The target is a DUF2795 domain-containing protein from Rhodospirillales, and the binder is a small all-helical protein, a minibinder. The site poses a mixed chemical problem. Much of it is greasy: proline, alanine, methionine and phenylalanine side chains line the surface of the target's helices, and they reward nonpolar partners that exclude water. Among them sit a histidine, a lysine, glutamines and exposed stretches of backbone, which ask for polar or charged partners. A binder has to satisfy both kinds of surface at once, with each side chain in the right place.

Nothing described here has been made or tested in a laboratory; the structures and the effects on binding are all computed.

Target sequence: MPLARQSMPHDAAQTLAGIDFPADRSKIVEYARSKNASDDIIKALDGMPDDQYTSMADVFKGLGQSDS
Starting design: SNNLSRKEKIKLLKKGKKNLIELMVKIIAKKGGVSEKEIRKYQKDTDSPEENIDQLVKLIQIVDKSKASEKEKAMLDAIISKLILEFVKVLNQ

Here is the predicted structure of the unmutated complex.
């Protein structure tokens, strides 16, 4: 597995530390921008389904769906 | 798609998480900055893929603030990220 894919869970977890759930996609993207997330992280988050997310587990589920 | 049942996959991934926590204690607690107690705080025994993912996210944050070397952090982050991705696969099934 490429190191970049394994870095994504780390970078997302670090970027979204402290976020308040529930949050919809736009709030998650705004929070990530406020944390100076990389363009790659922002693009991945913005590609998630436009749903309400209740936890980091939900976010990772959504990120898996944006990759397909 | 499944050689193992969902329940069997969760059992294996929980064992991987337990082994990860023991490795983190061995590597990180000797370095200072993070105690064994802090690491074990996130060792909740649960079959919920969601709860396991959330605990693994906390362990990433612990690795980040630790005094482990960059090589040790990269290795631990790779293990944690793999476990997160595997639990996500279970969650999506």
């Amino acid at each position: 597995m490429p190191l970049a894919r394994q870095s994504m869970p780390h970078d997302a977890a670090q970027t979204l530390a402290g976020i308040d759930f529930p949050a919809d996609r736009s709030k998650i993207v705004e929070y990530a921008r406020s944390k100076n997330a990389s363009d790659d992280i922002i693009k991945a988050l913005d590609g998630m389904p436009d749903d309400q997310y209740t936890s980091m587990a939900d976010v990772f589920k959504g990120l898996g769906q944006s990759d397909s | 798609s499944n050689n193992l049942s969902r329940k069997e996959k969760i059992k294996l991934l929980k064992k991987g998480k337990k082994n990860l926590i023991e490795l983190m204690v061995k590597i990180i607690a000797k370095k200072g900055g993070v105690s064994e107690k802090e690491i074990r705080k996130y060792q909740k025994d649960t079959d919920s893929p969601e709860e396991n993912i959330d605990q693994l996210v906390k362990l990433i944050q612990i690795v980040d603030k630790s005094k482990a070397s960059e090589k040790e952090k990269a290795m631990l982050d790779a293990i944690i990220s793999k476990l997160i991705l595997e639990f996500v696969k279970v969650l999506n099934q």

Two binder helices, the third and the fourth, face the target. On helix 3, Glu50 and Ile53 lie against the target's Ala57, and Ile53 also reaches its Phe60. Asp54 hydrogen-bonds to the backbone of Ala57. Val57 nestles among the target's Ala13, Met56 and Phe60, Ile60 covers His10 and Ala13, and Asp64 hydrogen-bonds to His10. On helix 4, Asp77 rests against the target's His10. Ser81 touches Pro9 and hydrogen-bonds to the backbone of Gln6, while Ile84, Leu85, Val88 and Leu91 run along Pro9, Phe60 and Lys61. This design is the first baseline. Each mutant is compared with the current baseline and replaces it only if it ranks higher.

## Mutant 1: Val57→Pro and Ser81→Arg

This mutant combines Val57→Pro, in the middle of helix 3, with Ser81→Arg on helix 4. It ranks lower than the baseline, which stays. Val57 had touched the target's Ala13, Met56 and Phe60; Pro57 keeps Ala13, gains Ala17 and loses the two large nonpolar partners. Arg81 gives up the hydrogen bond to the backbone of Gln6 and the contact with Pro9, and leans on Ser7 and His10 instead. Proline fits poorly inside a helix, which probably contributes, but the two substitutions are not separated.

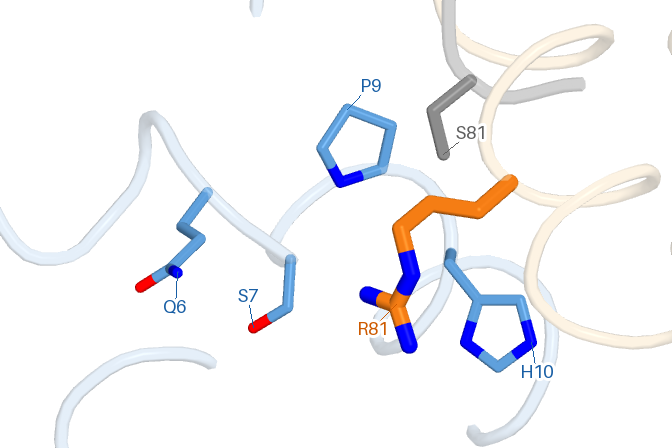
Ser81→Arg, with the old side chain in gray, the new one in orange and the target's Gln6, Ser7, Pro9 and His10 in blue. Throughout, dashed lines are the polar contacts of just the one model drawn; a bond that most other predictions lack is treated as absent in the text.

## Mutant 2: Glu50→Leu

Here a single substitution, Glu50→Leu, exchanges a charged side chain for a nonpolar one at the start of the helix 3 contact surface. Predicted affinity is essentially unchanged, and the baseline stays. Both Glu50 and Leu50 rest against the target's Ala57, while nearby Val57 loses its touch on Ala13. A small alanine probably offers too little surface for the extra greasiness of leucine to matter much.

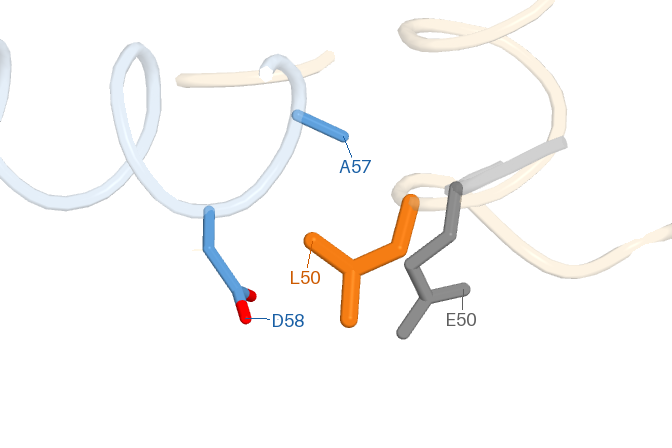
Glu50→Leu beside the target's Ala57 and Asp58.

## Mutant 3: Ile53→Pro, Asp77→Tyr and Leu85→Gln

Three substitutions arrive together: Ile53→Pro on helix 3, and Asp77→Tyr and Leu85→Gln on helix 4. The result is a large predicted loss, and the baseline is kept. In the baseline, Ile53 covers the target's Ala57 and Phe60, Asp77 sits against His10, and Leu85 meets Pro9. For the mutant, the model does not settle on a trustworthy bound arrangement, so no new contacts can be read. A proline within helix 3 and a polar glutamine in place of a nonpolar leucine are both plausible causes; their shares remain unknown.

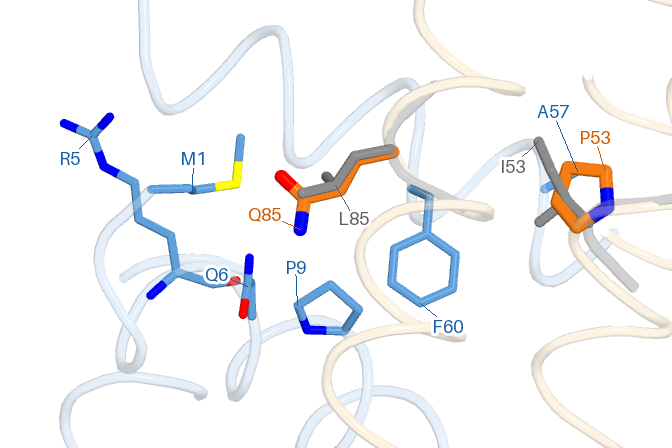
Ile53→Pro and Leu85→Gln, laid onto the baseline's pose, near the target's Met1, Arg5, Gln6, Pro9, Ala57 and Phe60.

## Mutant 4: Gln61→Leu

The substitution Gln61→Leu stands alone, on helix 3 next to Ile60. The mutant ranks higher and becomes the new baseline. Gln61 only grazes the target's Ala13 and Ala17, whereas Leu61 settles firmly against Ala17. The likely reason is simple: a nonpolar side chain suits a nonpolar alanine better than a polar amide does. Because nothing else changes, the predicted gain belongs to this substitution.

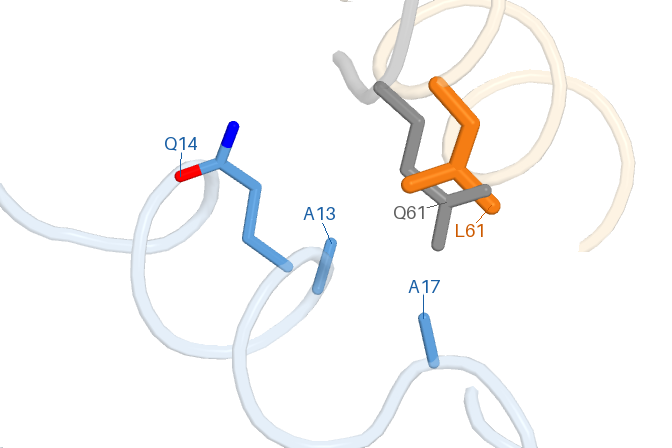
Gln61→Leu near the target's Ala13, Gln14 and Ala17.

## Mutant 5: Asp64→Asn

Toward the end of the helix 3 contact surface, Asp64→Asn replaces a carboxylate with an amide of nearly the same size. Predicted affinity decreases, so the baseline, now carrying Leu61, stays. Asp64 hydrogen-bonds to the target's His10 and Gln14; Asn64 remains near both but makes only marginal contact. Since size hardly changes, the missing negative charge is the probable cause. Histidine can carry a positive charge, which an acidic neighbor would favor.

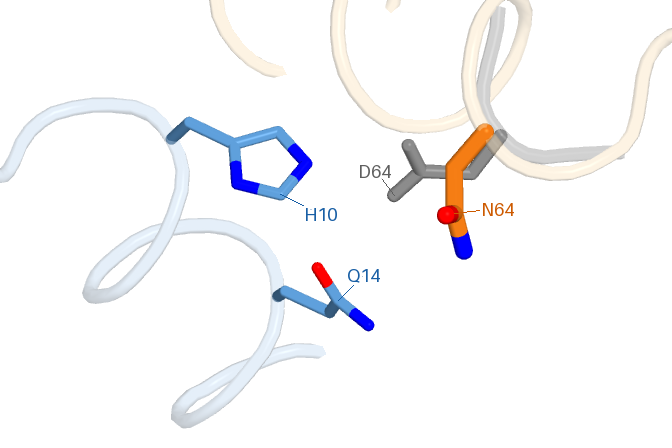
Asp64→Asn beside the target's His10 and Gln14.

## Mutant 6: Ile84→Arg and Leu91→Ala

Both substitutions, Ile84→Arg and Leu91→Ala, fall on the contact face of helix 4. Predicted affinity drops sharply, and the baseline is unchanged. Ile84 bridges the target's Pro9 and Phe60, and Leu91 lies along Lys61. No reliable bound pose emerges for the mutant, so its contacts stay unknown. Placing a charged arginine against proline and phenylalanine is a likely problem, and alanine offers less surface than leucine, but the pair cannot be untangled.

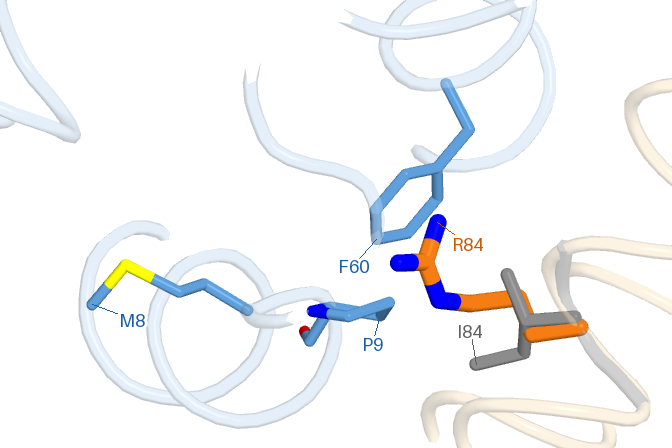
Ile84→Arg, laid onto the baseline's pose, near the target's Met8, Pro9 and Phe60.

## Mutant 7: Asp54→Ser and Asp64→Lys

Two acidic residues of helix 3 change at once, through Asp54→Ser and Asp64→Lys. The mutant ranks far lower, leaving the baseline in place. Asp54 hydrogen-bonds to the backbone of the target's Ala57, and Asp64 hydrogen-bonds to His10 and Gln14. The model gives no dependable placement for the mutant, so the fate of these bonds cannot be traced. Lysine reverses the charge at position 64, where even the neutral asparagine ranks lower, so that substitution probably contributes; serine's part is unresolved.

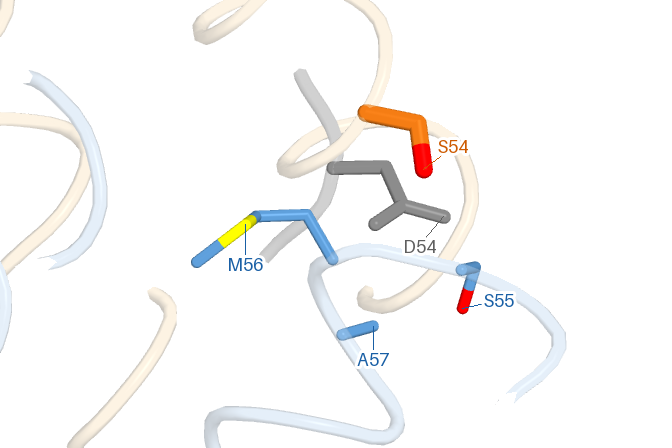
Asp54→Ser near the target's Ser55, Met56 and Ala57.

## Mutant 8: Glu50→Arg, Asp64→Ala and Asp77→Ala

This mutant removes three acidic side chains: Glu50→Arg and Asp64→Ala on helix 3, and Asp77→Ala on helix 4. It brings a predicted loss, and the baseline stays. Arg50 looks productive on paper, since it keeps the target's Ala57, hydrogen-bonds to Thr54 and forms a salt bridge with Asp58. Ala64, however, loses the hydrogen bonds to His10 and Gln14 and only skims Gln14. Ala77 still touches His10 but drops the hydrogen bond that Asp77 makes there in this baseline. The new contacts at position 50 evidently do not rescue the whole, and the lost acid at 64 is one likely reason.

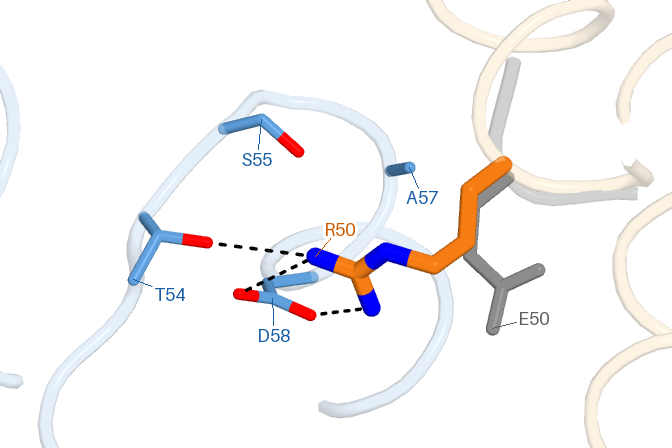
Glu50→Arg near the target's Thr54, Ser55, Ala57 and Asp58.

## Mutant 9: Ser81→Gln and Asn92→Gln

Both substitutions lengthen a polar side chain on helix 4: Ser81→Gln in the middle, Asn92→Gln near the end of the chain. The mutant ranks lower than the baseline, which carries on. Gln81 keeps the target's Pro9, adds His10 and hydrogen-bonds to Ser7. Asn92 has only a faint hold on Lys61, Gly64 and Gln65, and Gln92 has much the same on Lys61 and Gln65. The contacts, richer at position 81, do not explain the loss.

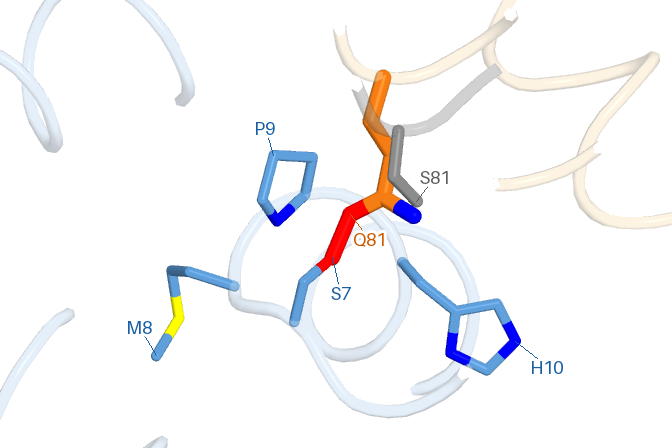
Ser81→Gln near the target's Ser7, Met8, Pro9 and His10.

## Mutant 10: Ile60→Met and Leu85→Ile

Each of these substitutions trades one nonpolar side chain for another: Ile60→Met on helix 3 and Leu85→Ile on helix 4. Predicted affinity decreases, and the baseline holds. Met60 still lies on the target's His10 but lets go of Ala13. Ile85 keeps Pro9 and also reaches Gln6. Greasiness is largely preserved, so the difference probably lies in shape, with the lost contact at Ala13 as one candidate; the test does not separate the two positions.

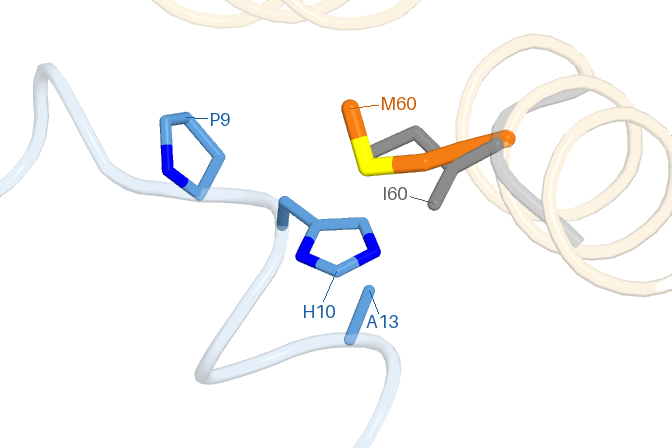
Ile60→Met near the target's Pro9, His10 and Ala13.

## Mutant 11: Gln55→Ile and Asp77→Ser

Gln55→Ile lies on helix 3, away from the target, and Asp77→Ser lies on helix 4, facing it. Together they give a predicted gain, and the mutant becomes the new baseline. Asp77 both touches the target's His10 and hydrogen-bonds to it; Ser77 keeps the touch without the bond. Neither Gln55 nor Ile55 has a steady target contact. The contacts therefore do not explain the improvement, and credit cannot be assigned to either substitution. What the result does show is that the hydrogen bond from position 77 can go without a net predicted cost in this combination.

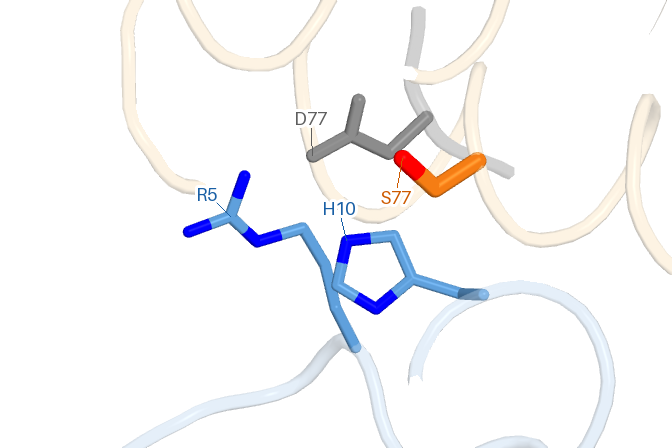
Asp77→Ser near the target's Arg5 and His10.

## Mutant 12: Lys9→Arg and Ala74→Lys

Lys9→Arg, on helix 1, preserves a positive charge, while Ala74→Lys, early in helix 4, introduces one. The mutant ranks level with the baseline, which now contains Leu61, Ile55 and Ser77 and remains in place. Neither position holds a steady contact with the target before or after the change, which fits the flat outcome.

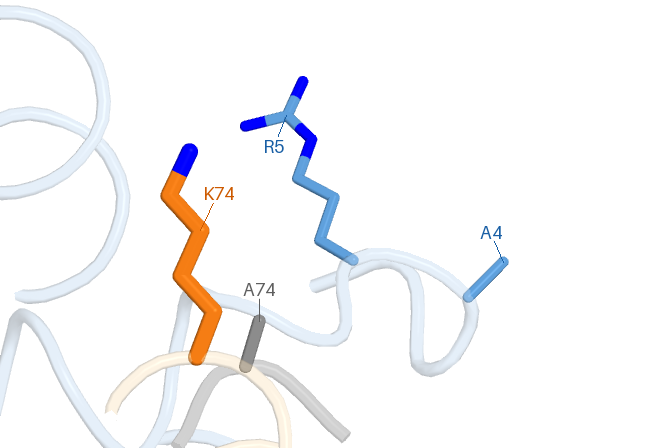
Ala74→Lys, with the target's Ala4 and Arg5 nearby.

## Mutant 13: Asp54→His, Ala74→Lys and Ser81→Asp

Ala74→Lys returns, now alongside Asp54→His on helix 3 and Ser81→Asp on helix 4. A large predicted loss follows, and the baseline stands. His54 loses the hydrogen bond to the backbone of the target's Ala57 and retains only slight contact with Ser55 and Ala57. Val57 also loses Met56. Asp81, by contrast, keeps the hydrogen bond to the backbone of His10 that Ser81 makes in this baseline, and touches Ser7, Pro9 and His10. The clearest damage in the contacts is at position 54, though the score of the whole cannot be pinned on it alone.

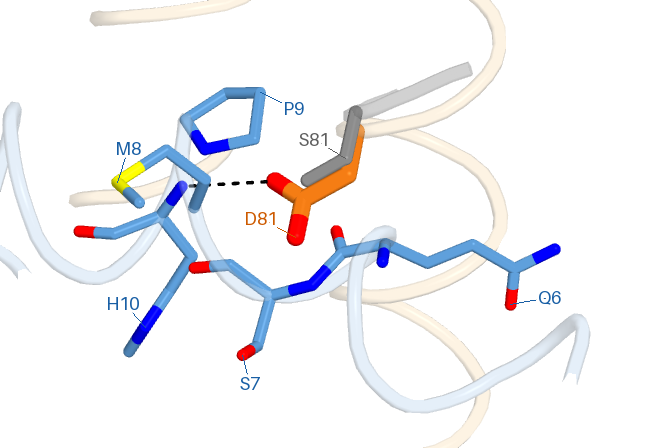
Ser81→Asp near the target's Gln6, Ser7, Met8, Pro9 and His10.

## Mutant 14: Ile80→Met

The lone substitution Ile80→Met exchanges two nonpolar side chains on helix 4, beside Ser81. No meaningful change in predicted affinity results, and the baseline stays. Position 80 has no steady target contact with either residue, and the replacement is chemically mild, so a neutral result is unsurprising.

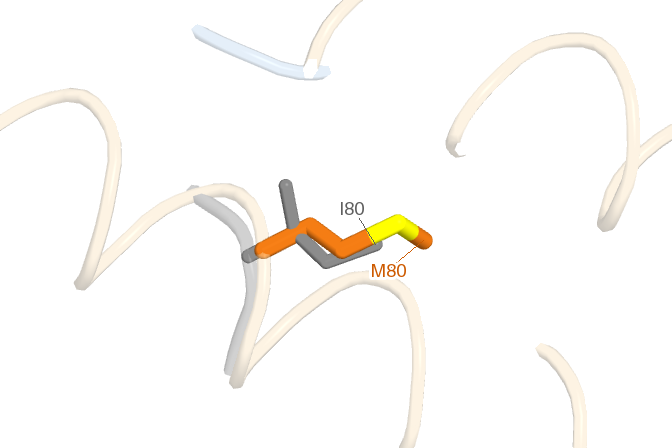
Ile80→Met, at a position with no target residue close enough to be drawn.

## Mutant 15: Ser81→Asp and Phe87→Trp

Ser81→Asp appears again, this time with Phe87→Trp, also on helix 4. The mutant ranks lower, and the baseline is retained. Asp81 touches the target's Pro9 and His10 and preserves the hydrogen bond to the backbone of His10. Position 87 has no steady target contact as phenylalanine or as tryptophan. The contacts give no reason for the loss, and either substitution could be responsible.

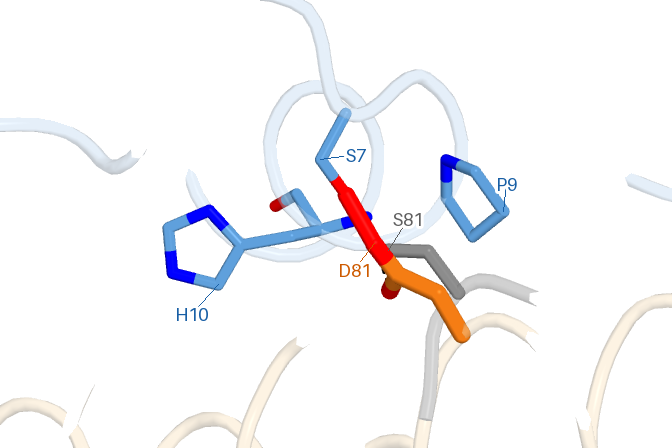
Ser81→Asp near the target's Ser7, Pro9 and His10.

## Mutant 16: Ser77→Tyr, Ile84→Met and Val88→Ile

Three positions along the contact face of helix 4 change: Ser77→Tyr, Ile84→Met and Val88→Ile. The mutant ranks far lower, so the baseline stays. Yet each new side chain keeps its old partners and adds one: Tyr77 reaches the target's Gln6, Met84 reaches His10, and Ile88 reaches Pro9. The costs appear elsewhere. Asp64 shifts its hydrogen bond from His10 to Gln14, Ile60 trades Ala13 for Gln14, and Ser81 loses Pro9, while Glu50 gains a salt bridge with Lys61. Bulkier side chains may be pushing the helices out of register with the site, but which one matters most is unknown.

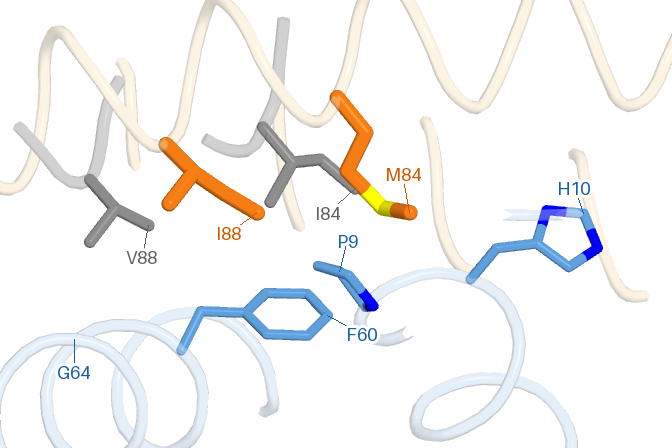
Ile84→Met and Val88→Ile near the target's Pro9, His10, Phe60 and Gly64.

## Mutant 17: Asp64→Gln, Ser81→Met and Ile84→Trp

This mutant joins Asp64→Gln on helix 3 to Ser81→Met and Ile84→Trp on helix 4. Predicted affinity falls steeply, and the baseline is kept. In that baseline, Asp64 contacts and hydrogen-bonds to the target's His10, Ser81 touches Pro9 and bonds to the backbone of His10, and Ile84 spans Pro9 and Phe60. The mutant yields no bound pose that can be trusted. Glutamine lacks the negative charge of aspartate, a probable part of the loss, but the three effects are inseparable.

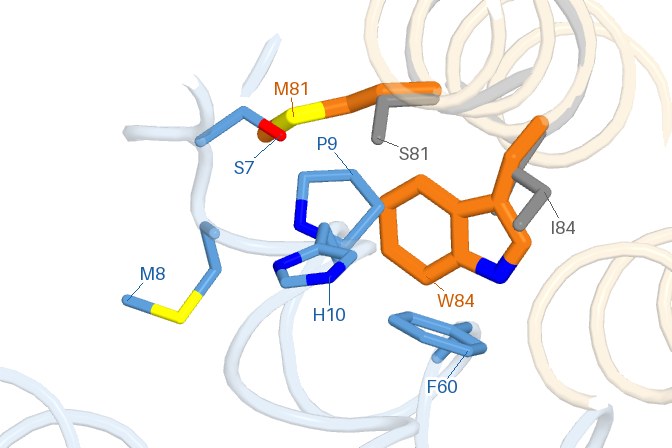
Ser81→Met and Ile84→Trp, laid onto the baseline's pose, near the target's Ser7, Met8, Pro9, His10 and Phe60.

## Mutant 18: Gln43→Asp and Ala74→Glu

Both substitutions add negative charge away from the main contact surface: Gln43→Asp in a loop and Ala74→Glu early in helix 4. The mutant and the baseline rank about equally, so the baseline stays. Neither position has a steady target contact in either form. Ser77 does lose its touch on the target's His10, and Ser81 its hydrogen bond to the backbone there, yet the ranking barely responds. Contact lists are a guide, not a full account.

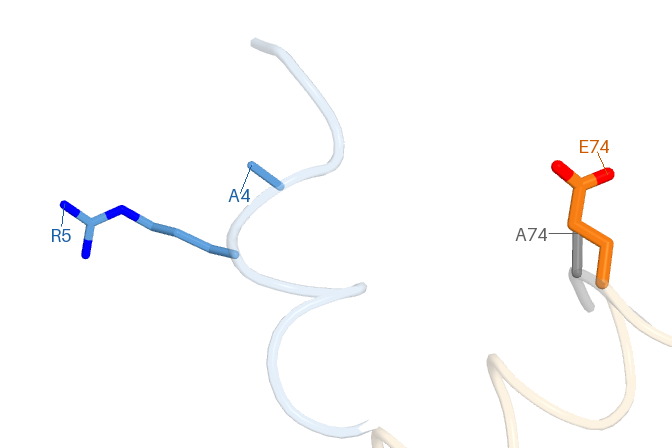
Ala74→Glu, with the target's Ala4 and Arg5 nearby.

## Mutant 19: Lys31→Ala, Lys58→Glu and Val90→Ile

The substitutions are Lys31→Ala on helix 1, Lys58→Glu on helix 3 and Val90→Ile on helix 4. The mutant ranks higher and becomes the baseline. None of the three positions holds a steady target contact before or after. The visible change is at Asn92, whose side chain now hydrogen-bonds to the backbone of the target's Lys61. Any effect of the substitutions must be indirect, and the contacts do not show which of them contributes.

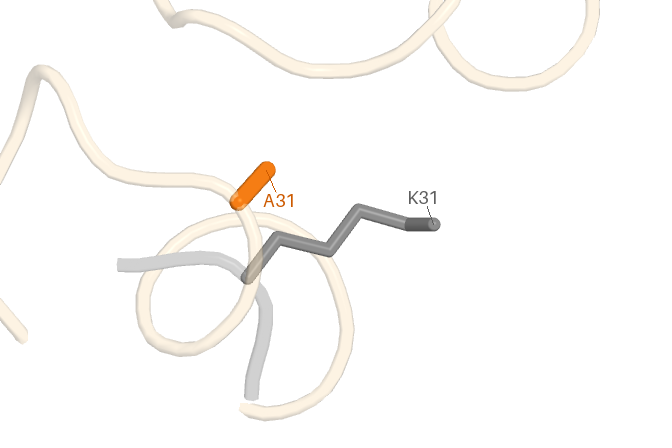
Lys31→Ala, at a position with no target residue close enough to be drawn.

## The final design

The last baseline is the overall best, with a large predicted gain over the starting design. It carries Gln61→Leu, Gln55→Ile, Asp77→Ser, Lys31→Ala, Lys58→Glu and Val90→Ile.

Final design: SNNLSRKEKIKLLKKGKKNLIELMVKIIAKAGGVSEKEIRKYQKDTDSPEENIDILVELILIVDKSKASEKEKAMLSAIISKLILEFVKILNQ

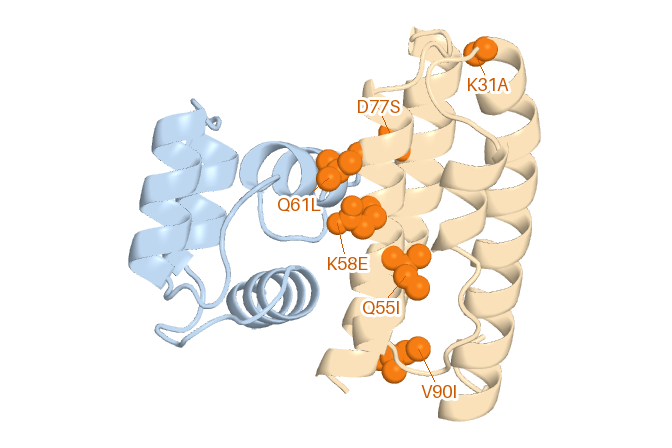
The whole final complex, with the target in pale blue, the binder in pale orange and the side chains that differ from the start as orange spheres.

## What this target wants from a binder

The predictions favor a nonpolar core flanked by well-placed polar groups. Ile53, Val57, Ile60, Ile84, Leu85, Val88 and Leu91 cover the target's Pro9, His10, Ala13, Met56, Ala57, Phe60 and Lys61. These positions call for nonpolar side chains of fitting shape: even nonpolar replacements at 60, 84, 85 and 88 appear only in mutants that rank lower, though always in company. Leucine at 61, against the target's Ala17, is the clearest single improvement.

Position 64 wants aspartate, facing the target's His10. Asparagine alone ranks lower there, and alanine, lysine and glutamine all occur in losing combinations. Aspartate at 54, bonded to the backbone of Ala57, also looks worth keeping, since both mutants that replace it rank far lower, though neither isolates it. At 81, small, polar serine is the safest choice: arginine, glutamine, aspartate and methionine all accompany losses, never alone.

Position 77 accepts serine within a winning pair, while tyrosine appears in two large losses. Position 50 is more tolerant, as leucine there changes little.

The predictions advise against proline within helix 3, charge facing Pro9 and Phe60, and added bulk on helix 4. Away from the interface, positions 74 and 80 tolerate change, and the gains at 31, 55, 58 and 90 came only in combinations, so their individual worth remains open.